Researcher: What surface does the binder cover on this target, the DUF7344 domain-containing protein from Haladaptataceae?

Modeller: A largely helical patch of aromatic and aliphatic side chains, bordered by acidic ones. All structures and binding outcomes here are computer predictions, not measurements.

Researcher: The target sequence is MKTPNDQQTLSPDTVFDVLRNPRRQFVLAYLRQQNHPVTLTELARQTTAWEADVPVSEVDEESMKPVYTSLSHAQLPKLVDHGLLEYTSDDRRTVDTTGRMRILEADFDFTALVEPQRYYTE

The starting binder is SRRRRRRRARKRLLRQLPRFLFRYIRENGDGDESSREVSRALEEILRLAENEEVDVEELWEELYRVVERGFSQ

A model of the two together, with the target as the first chain:
């Protein structure tokens, strides 16, 4: 575990910029619940379902497109620029959280944003 | 519903963000009048956010204003 330094400390500007957008809040929460790299397509599907208040199985491709575009061009780059996410593939289609997310979680509980995973943890 | 869950999540963060900011000011602030005014505003937001009777979104707007004046720029 790394000790705090300028790159490992979250400033109020960073925390606020990250947390002010509910879509970014959900992306972080979902990635941490999965605890493994996730594709941009899966993120878009899950985010679309969350925002529309529908089951994931009911998400259609037309409703996903604007979410995918927003994630690809705006939201994920911002989270990567803040060091909270990293791209885990050369084509930037897979992402995972970084160790800085651990710092954010010390002060913020995101669990209410995501569905319990079928009431089973294993 | 997910709308109600989203509102609860925003209320939880409304309680957590002022605490993070208040701690940050204590550890990094200069103790000047501007820092004390921001701290007082954050304490009041935190106190109100612990009551079920307040408008959560109105407090988020107040929090944004406090942070913008005290930490942004």
């Amino acid at each position: 575990m790394k000790t705090p330094n300028d790159q490992q400390t979250l400033s109020p500007d960073t925390v606020f910029d990250v947390l002010r957008n509910p879509r970014r809040q959900f992306v972080l929460a979902y990635l941490r619940q999965q605890n493994h790299p996730v594709t941009l397509t899966e993120l878009a599907r899950q985010t679309t379902a969350w925002e529309a208040d529908v089951p994931v199985s009911e998400v259609d491709e037309e409703s996903m497109k604007p979410v995918y575009t927003s994630l690809s061009h705006a939201q994920l780059p911002k989270l990567v620029d803040h060091g909270l996410l990293e791209y885990t593939s050369d084509d930037r289609r897979t992402v995972d959280t970084t160790g800085r997310m651990r710092i954010l979680e010390a002060d913020f509980d995101f669990t209410a944003l995501v569905e319990p995973q079928r009431y089973y943890t294993e | 519903s997910r709308r109600r869950r989203r509102r609860r999540a925003r209320k939880r963060l409304l309680r957590q963000l002022p605490r993070f900011l208040f701690r940050y000011i204590r550890e990094n602030g200069d103790g000047d009048e501007s820092s004390r005014e921001v701290s007082r505003a954050l304490e009041e937001i935190l106190r109100l956010a612990e009551n079920e009777e307040v408008d959560v979104e109105e407090l988020w707007e107040e929090l944004y204003r406090v942070v913008e004046r005290g930490f942004s720029q």

How do they meet?

Modeller: The binder's first helix runs from the target's W50 past F108 to P12, while its third helix covers the target's F16. Each mutant is compared with the template, the best design so far.

Researcher: Take R4→E, R6→V and L17→V, in the first helix. R4 has no stable contact, R6 lies against the target's W50 and hydrogen-bonds to the backbone there and at E51, and L17 touches its F16 and F108. Should I expect a boost in binding?

Modeller: Yes, a boost is predicted, and this becomes the template. V6 keeps the target's W50, V17 keeps F108, and E4 stays free. Compact nonpolar groups may suffice against these rings, though no mutation can be credited alone.

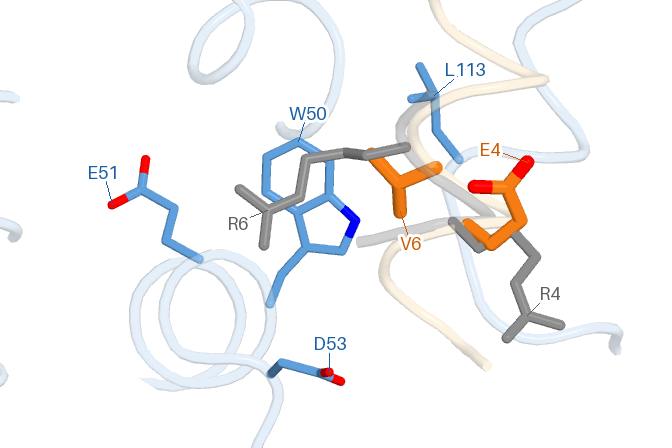
R6→V and R4→E near the target's W50, E51 and D53, with old side chains gray, new ones orange and target residues blue. Only one of the repeated predictions is pictured each time, with dashes for its possible hydrogen bonds; the text follows the consensus of the predictions, so the two can differ.

Researcher: L21 and Y24 touch the target's P12, and W60, in the third helix, its L19 and R20. Do L21→Q, Y24→V and W60→F make the binder stickier?

Modeller: No, far less sticky in the prediction, with no reliable placement. Shrinking two aromatics and making a leucine polar probably removes too much nonpolar cover.

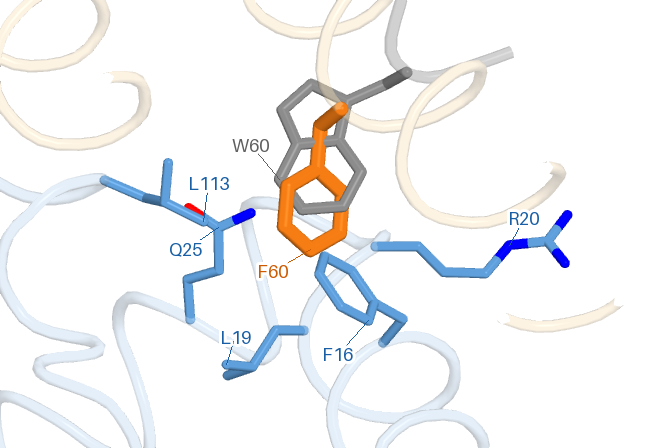
W60→F beside the target's F16, L19 and R20.

Researcher: R10 touches the target's P22 and hydrogen-bonds to Q25, while L13 meets its Q25, F108 and L113. Do R10→N and L13→V give better affinity than the template has?

Modeller: Yes, better predicted affinity, and both carry forward. N10 preserves the arginine's contacts, and V13 nestles against the target's L19 and Q25. The binder's R5 also takes over from R2 at the target's D53 and reaches W50. Shorter side chains may let the helix seat better.

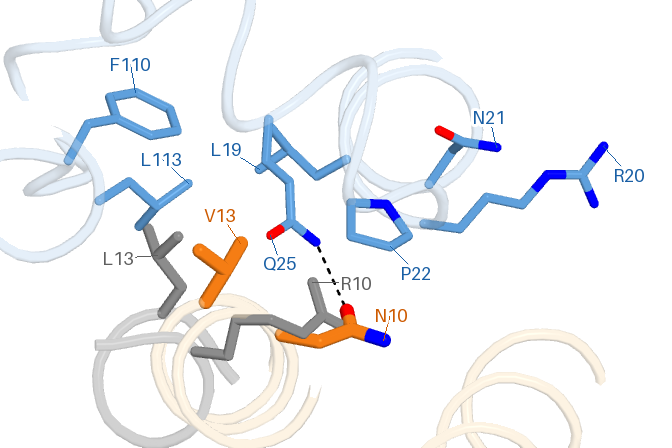
L13→V and R10→N near the target's L19, P22 and Q25.

Researcher: Suppose V13→P and F20→W were present. V13 touches the target's L19 and Q25, and F20 its V15, D107 and F108. Would this be a poorer binder?

Modeller: Yes, a far poorer one is predicted, with no credible bound arrangement. Proline disrupts helical hydrogen bonding, and tryptophan may overfill the phenylalanine's site. Either could be responsible.

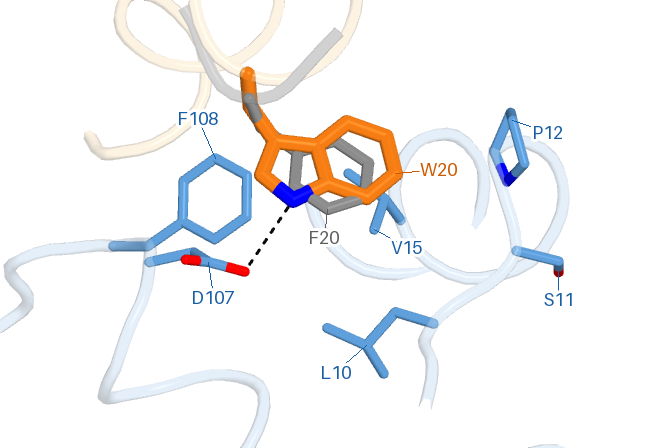
F20→W among the target's V15, D107 and F108.

Researcher: N10 sits at the target's P22 and Q25, and Y64 on its F16. N10→R with Y64→E: good idea or bad?

Modeller: Bad idea; predicted binding drops. R10 adds hydrogen bonds to the target's L19 and R20 backbone, and E64 forms a salt bridge with its R20. But the binder's R5 loses W50 and D53, and a charge replaces a ring beside the target's F16. Those costs may outweigh the new bonds.

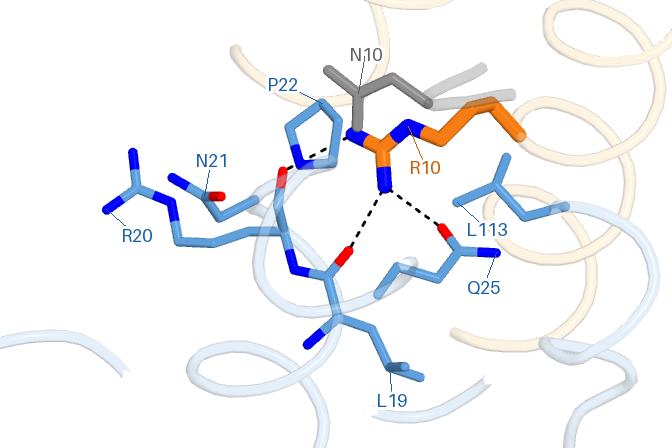
N10→R near the target's L19, R20, P22 and Q25.

Researcher: A9 faces the target's W50 and L113, and R23 forms a salt bridge with its D107. Should I expect A9→L and R23→Y to boost binding?

Modeller: No, expect a decline. L9 additionally reaches the target's Q25 and F26, but Y23 finds no lasting partner. The missing charge pair or crowding at position 9 could explain it.

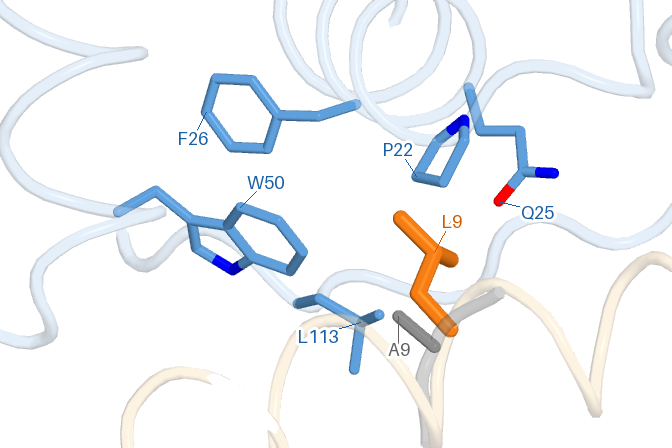
A9→L among the target's Q25, F26, W50 and L113.

Researcher: R5 lies on the target's W50, bonds to its backbone and pairs with D53, while R23 pairs with its D107. Do R5→Q and R23→Q make it stickier?

Modeller: No, it is modelled as far less sticky. Q5 only grazes the target's P116, Q23 is unengaged, and the binder's V6, A9 and N10 lose contacts. Glutamine cannot form salt bridges, so the helix probably loses its anchors at both aspartates.

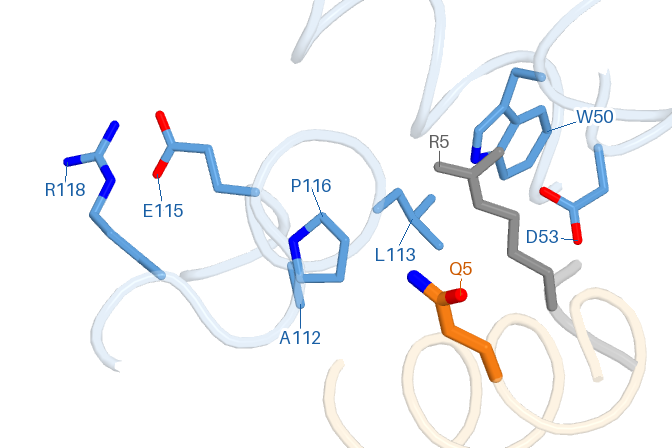
R5→Q near the target's W50, D53 and P116.

Researcher: R5 holds the target's W50 and D53, F20 its V15, D107 and F108, and W60 its F16, L19 and R20. Do R5→V, F20→Y and W60→L give better affinity?

Modeller: No, far poorer predicted affinity. Y20 adds a hydrogen bond to the target's L10 backbone, but V5 retains only W50 and L60 merely brushes F16. Losing the charge and the broad ring plausibly dominates.

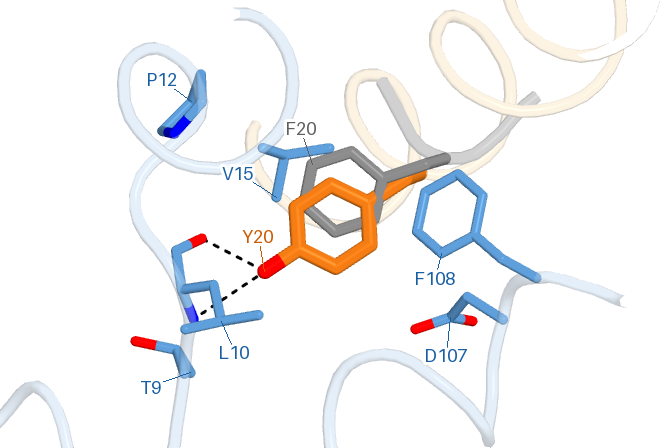
F20→Y near the target's L10, V15, D107 and F108.

Researcher: Suppose A9→T, R12→Y and F71→Y were present. A9 touches the target's W50 and L113, R12 its A112, and F71 its P12. Would binding be poorer?

Modeller: Yes, poorer in the prediction. Those contacts all persist, and Y12 adds a hydrogen bond to the target's D109, so the contacts don't explain the decline.

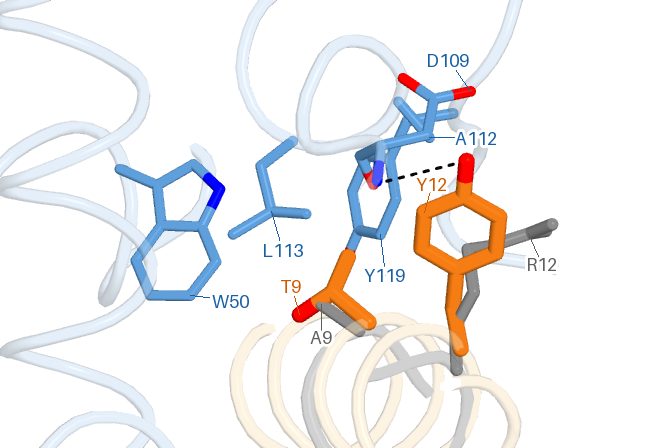
A9→T and R12→Y near the target's W50, D109, A112 and L113.

Researcher: V13 rests against the target's L19 and Q25, and S72, in the binder's tail, has no regular partner. V13→R with S72→K: good idea or bad?

Modeller: Bad idea; predicted binding falls sharply, and no dependable complex emerges. I suspect the long, charged arginine fits badly in the valine's snug site, though it isn't tested alone.

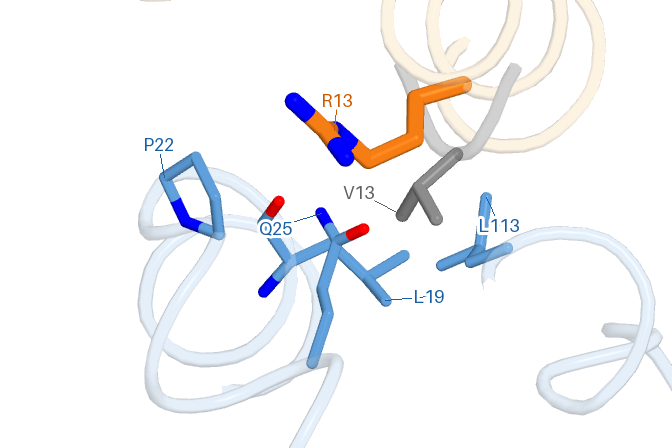
V13→R near the target's L19, P22 and Q25.

Researcher: Q16 lies on the target's F108 and hydrogen-bonds to the D109 backbone, and R23 pairs with its D107. Should I expect a boost from Q16→N and R23→I?

Modeller: No, expect a steep decline, with the binder's position left uncertain. Asparagine may be too short for that hydrogen bond, and isoleucine cannot pair with an aspartate.

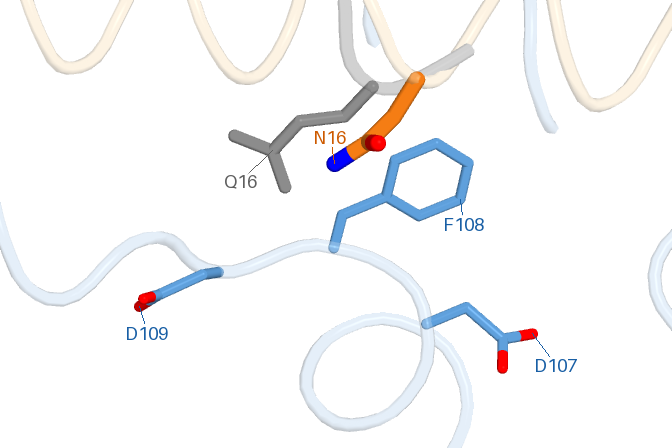
Q16→N beside the target's D107, F108 and D109.

Researcher: L21 and F71 both touch the target's P12. Do L21→Y and F71→L make it stickier?

Modeller: No, about equally sticky as modelled, so the template stays. Both still touch the target's P12, and Y21 adds a bond to its backbone and contact with V15. This edge seems to accept different large, mostly nonpolar groups.

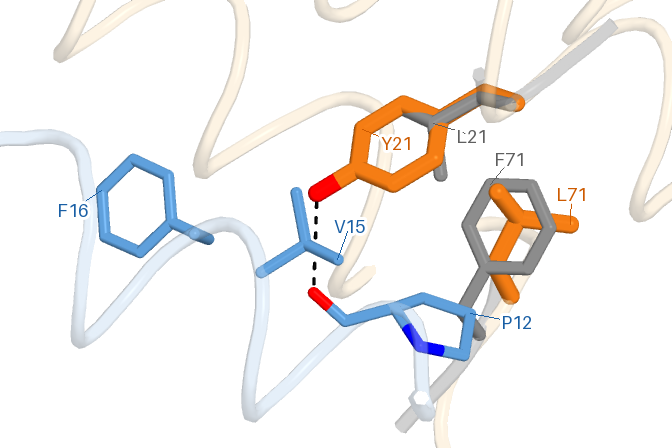
L21→Y and F71→L around the target's P12, V15 and F16.

Researcher: R3 has no stable contact, and Q16 engages the target's F108 and D109. Do R3→K and Q16→F give better affinity?

Modeller: No, much poorer computed affinity. K3 remains free, while the new phenylalanine touches the target's L19 and F108 but loses the D109 hydrogen bond. Together with the asparagine mutant, this suggests that glutamine's reach and polar tip both matter.

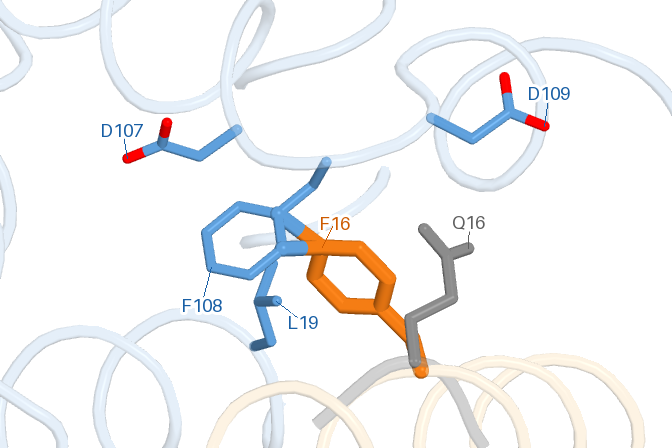
Q16→F near the target's L19, F108 and D109.

Researcher: Suppose R2→G and N28→Y were present, at opposite ends of the first helix, where neither old residue holds the target. Would this be a poorer binder?

Modeller: No, a better one is predicted, and it becomes the template. G2 only skims the target's E51 to D53. Y28 lies against the target's K2, P4 and T9, with a backbone-to-backbone hydrogen bond to K2. The binder's Y24 gains the target's M1 and P4, and R23 bonds to the D107 backbone. Engaging the target's N-terminal loop probably helps, though the glycine may contribute.

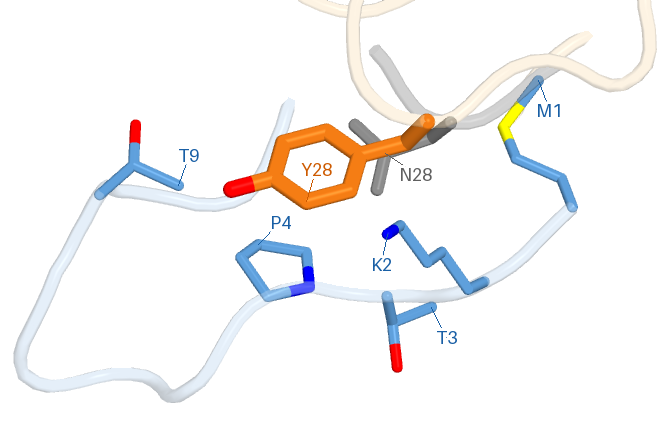
N28→Y beside the target's K2, P4 and T9.

Researcher: R8 just brushes the target's Q117, and V17 touches its V15 and F108. R8→Q with V17→I: good idea or bad?

Modeller: Neither, really. Predicted binding holds steady, and the template stands. Q8 is free and I17 keeps the target's F108, so a similar aliphatic group seems adequate there.

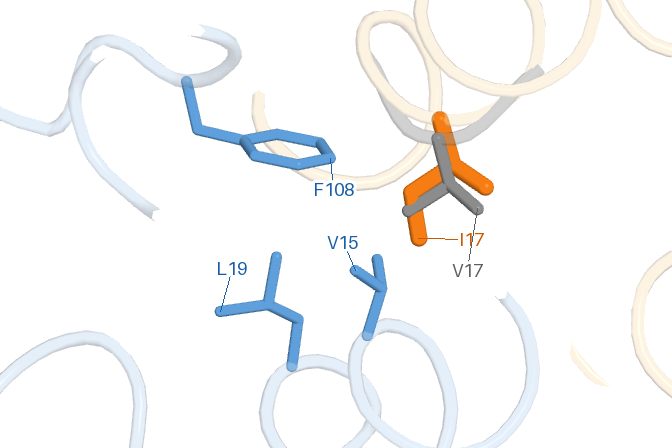
V17→I near the target's V15, L19 and F108.

Researcher: Y24 touches the target's M1, P4 and P12, while I25 has no steady partner. Should I expect a boost from Y24→W and I25→L?

Modeller: No, expect no change, so neither is kept. W24 covers the target's L10, S11 and P12, and L25 stays unengaged. The binder's R23, Y28 and D30 lose hydrogen bonds to the target's backbone, which the larger ring's contacts may offset.

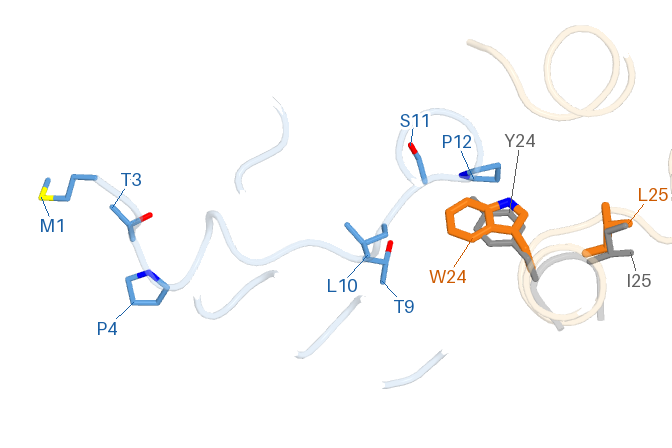
Y24→W and I25→L near the target's P4, L10, S11 and P12.

Researcher: V13 meets the target's L19 and Q25, and Y64 its F16. Do V13→A and Y64→E make it stickier?

Modeller: No, less sticky in the prediction. A13 keeps only the target's L19, and the binder's N10 loses its bond to Q25. E64 still touches the target's F16. Alanine may underfill the site, but both mutants carrying Y64→E decline, so the glutamate is also suspect.

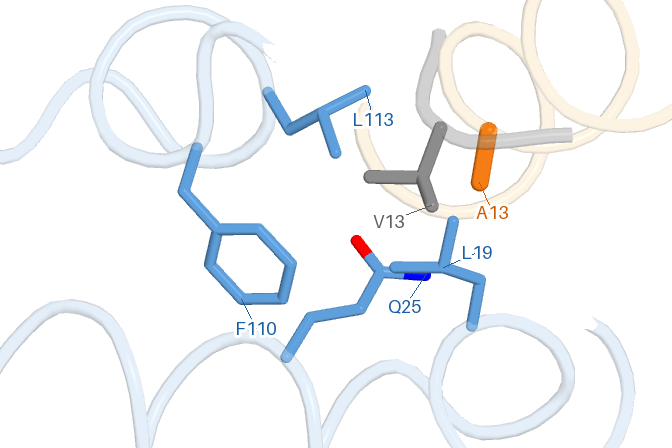
V13→A near the target's L19, Q25 and L113.

Researcher: Y24 touches the target's M1, P4 and P12, and S72 is free. Does Y24→W with S72→G give better affinity?

Modeller: No, about equal predicted affinity, and the template is unchanged. W24 meets the target's P4, S11 and P12, G72 stays free, and the binder's R23 loses its bond to the D107 backbone. Again, either ring appears to serve.

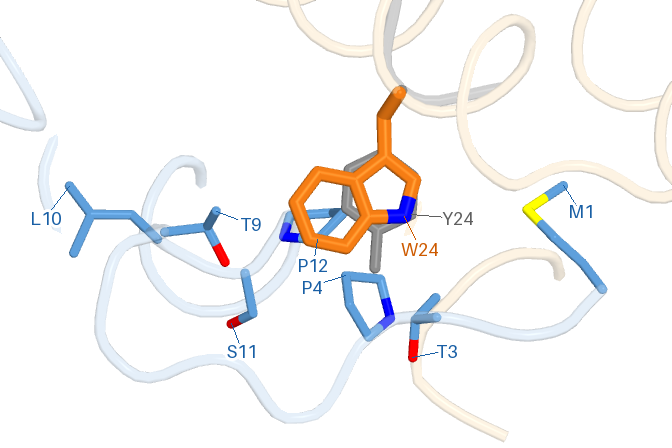
Y24→W near the target's P4, S11 and P12.

Researcher: Which design is best overall?

Modeller: The one carrying R2→G, R4→E, R6→V, R10→N, L13→V, L17→V and N28→Y. Its predicted binding is far better than the start's, with a confidently modelled interface.

Its sequence is SGRERVRRANKRVLRQVPRFLFRYIREYGDGDESSREVSRALEEILRLAENEEVDVEELWEELYRVVERGFSQ

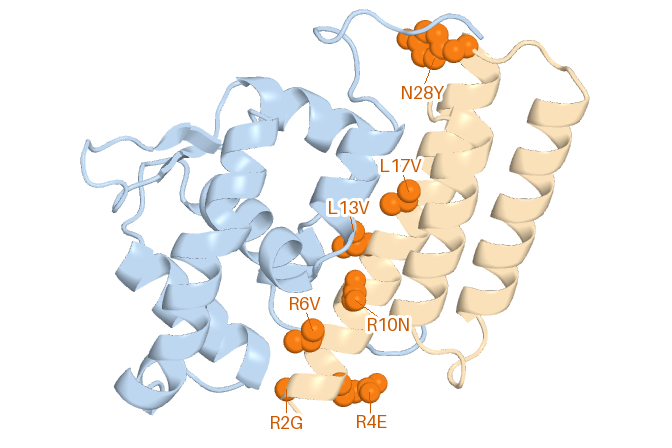
The final complex, with the target pale blue, the binder pale orange and side chains that differ from the start as orange spheres.

Researcher: What does this target want from a binder?

Modeller: The mutations come in groups, so single-position lessons are inferences. The predictions favor compact residues along the first helix: V6 and A9 at the target's W50, N10 at its Q25, V13 at L19, and valine or isoleucine at 17 against F108. They favor arginines at 5 and 23 for the target's D53 and D107, and Q16 for its D109 backbone.

Aromatics supply the broad contacts: F20 at the target's V15 and F108, W60 and Y64 at its F16, tyrosine or tryptophan at 24 by P12, and Y28 along the N-terminal loop. Binder positions 21 and 71 tolerate some exchange of large, mostly nonpolar groups.

The predictions argue against removing either anchoring arginine, replacing Q16 or F20, shrinking W60, or putting glutamate at 64 or proline, arginine or alanine at 13. Extra hydrogen bonds alone are no guarantee of better predicted binding.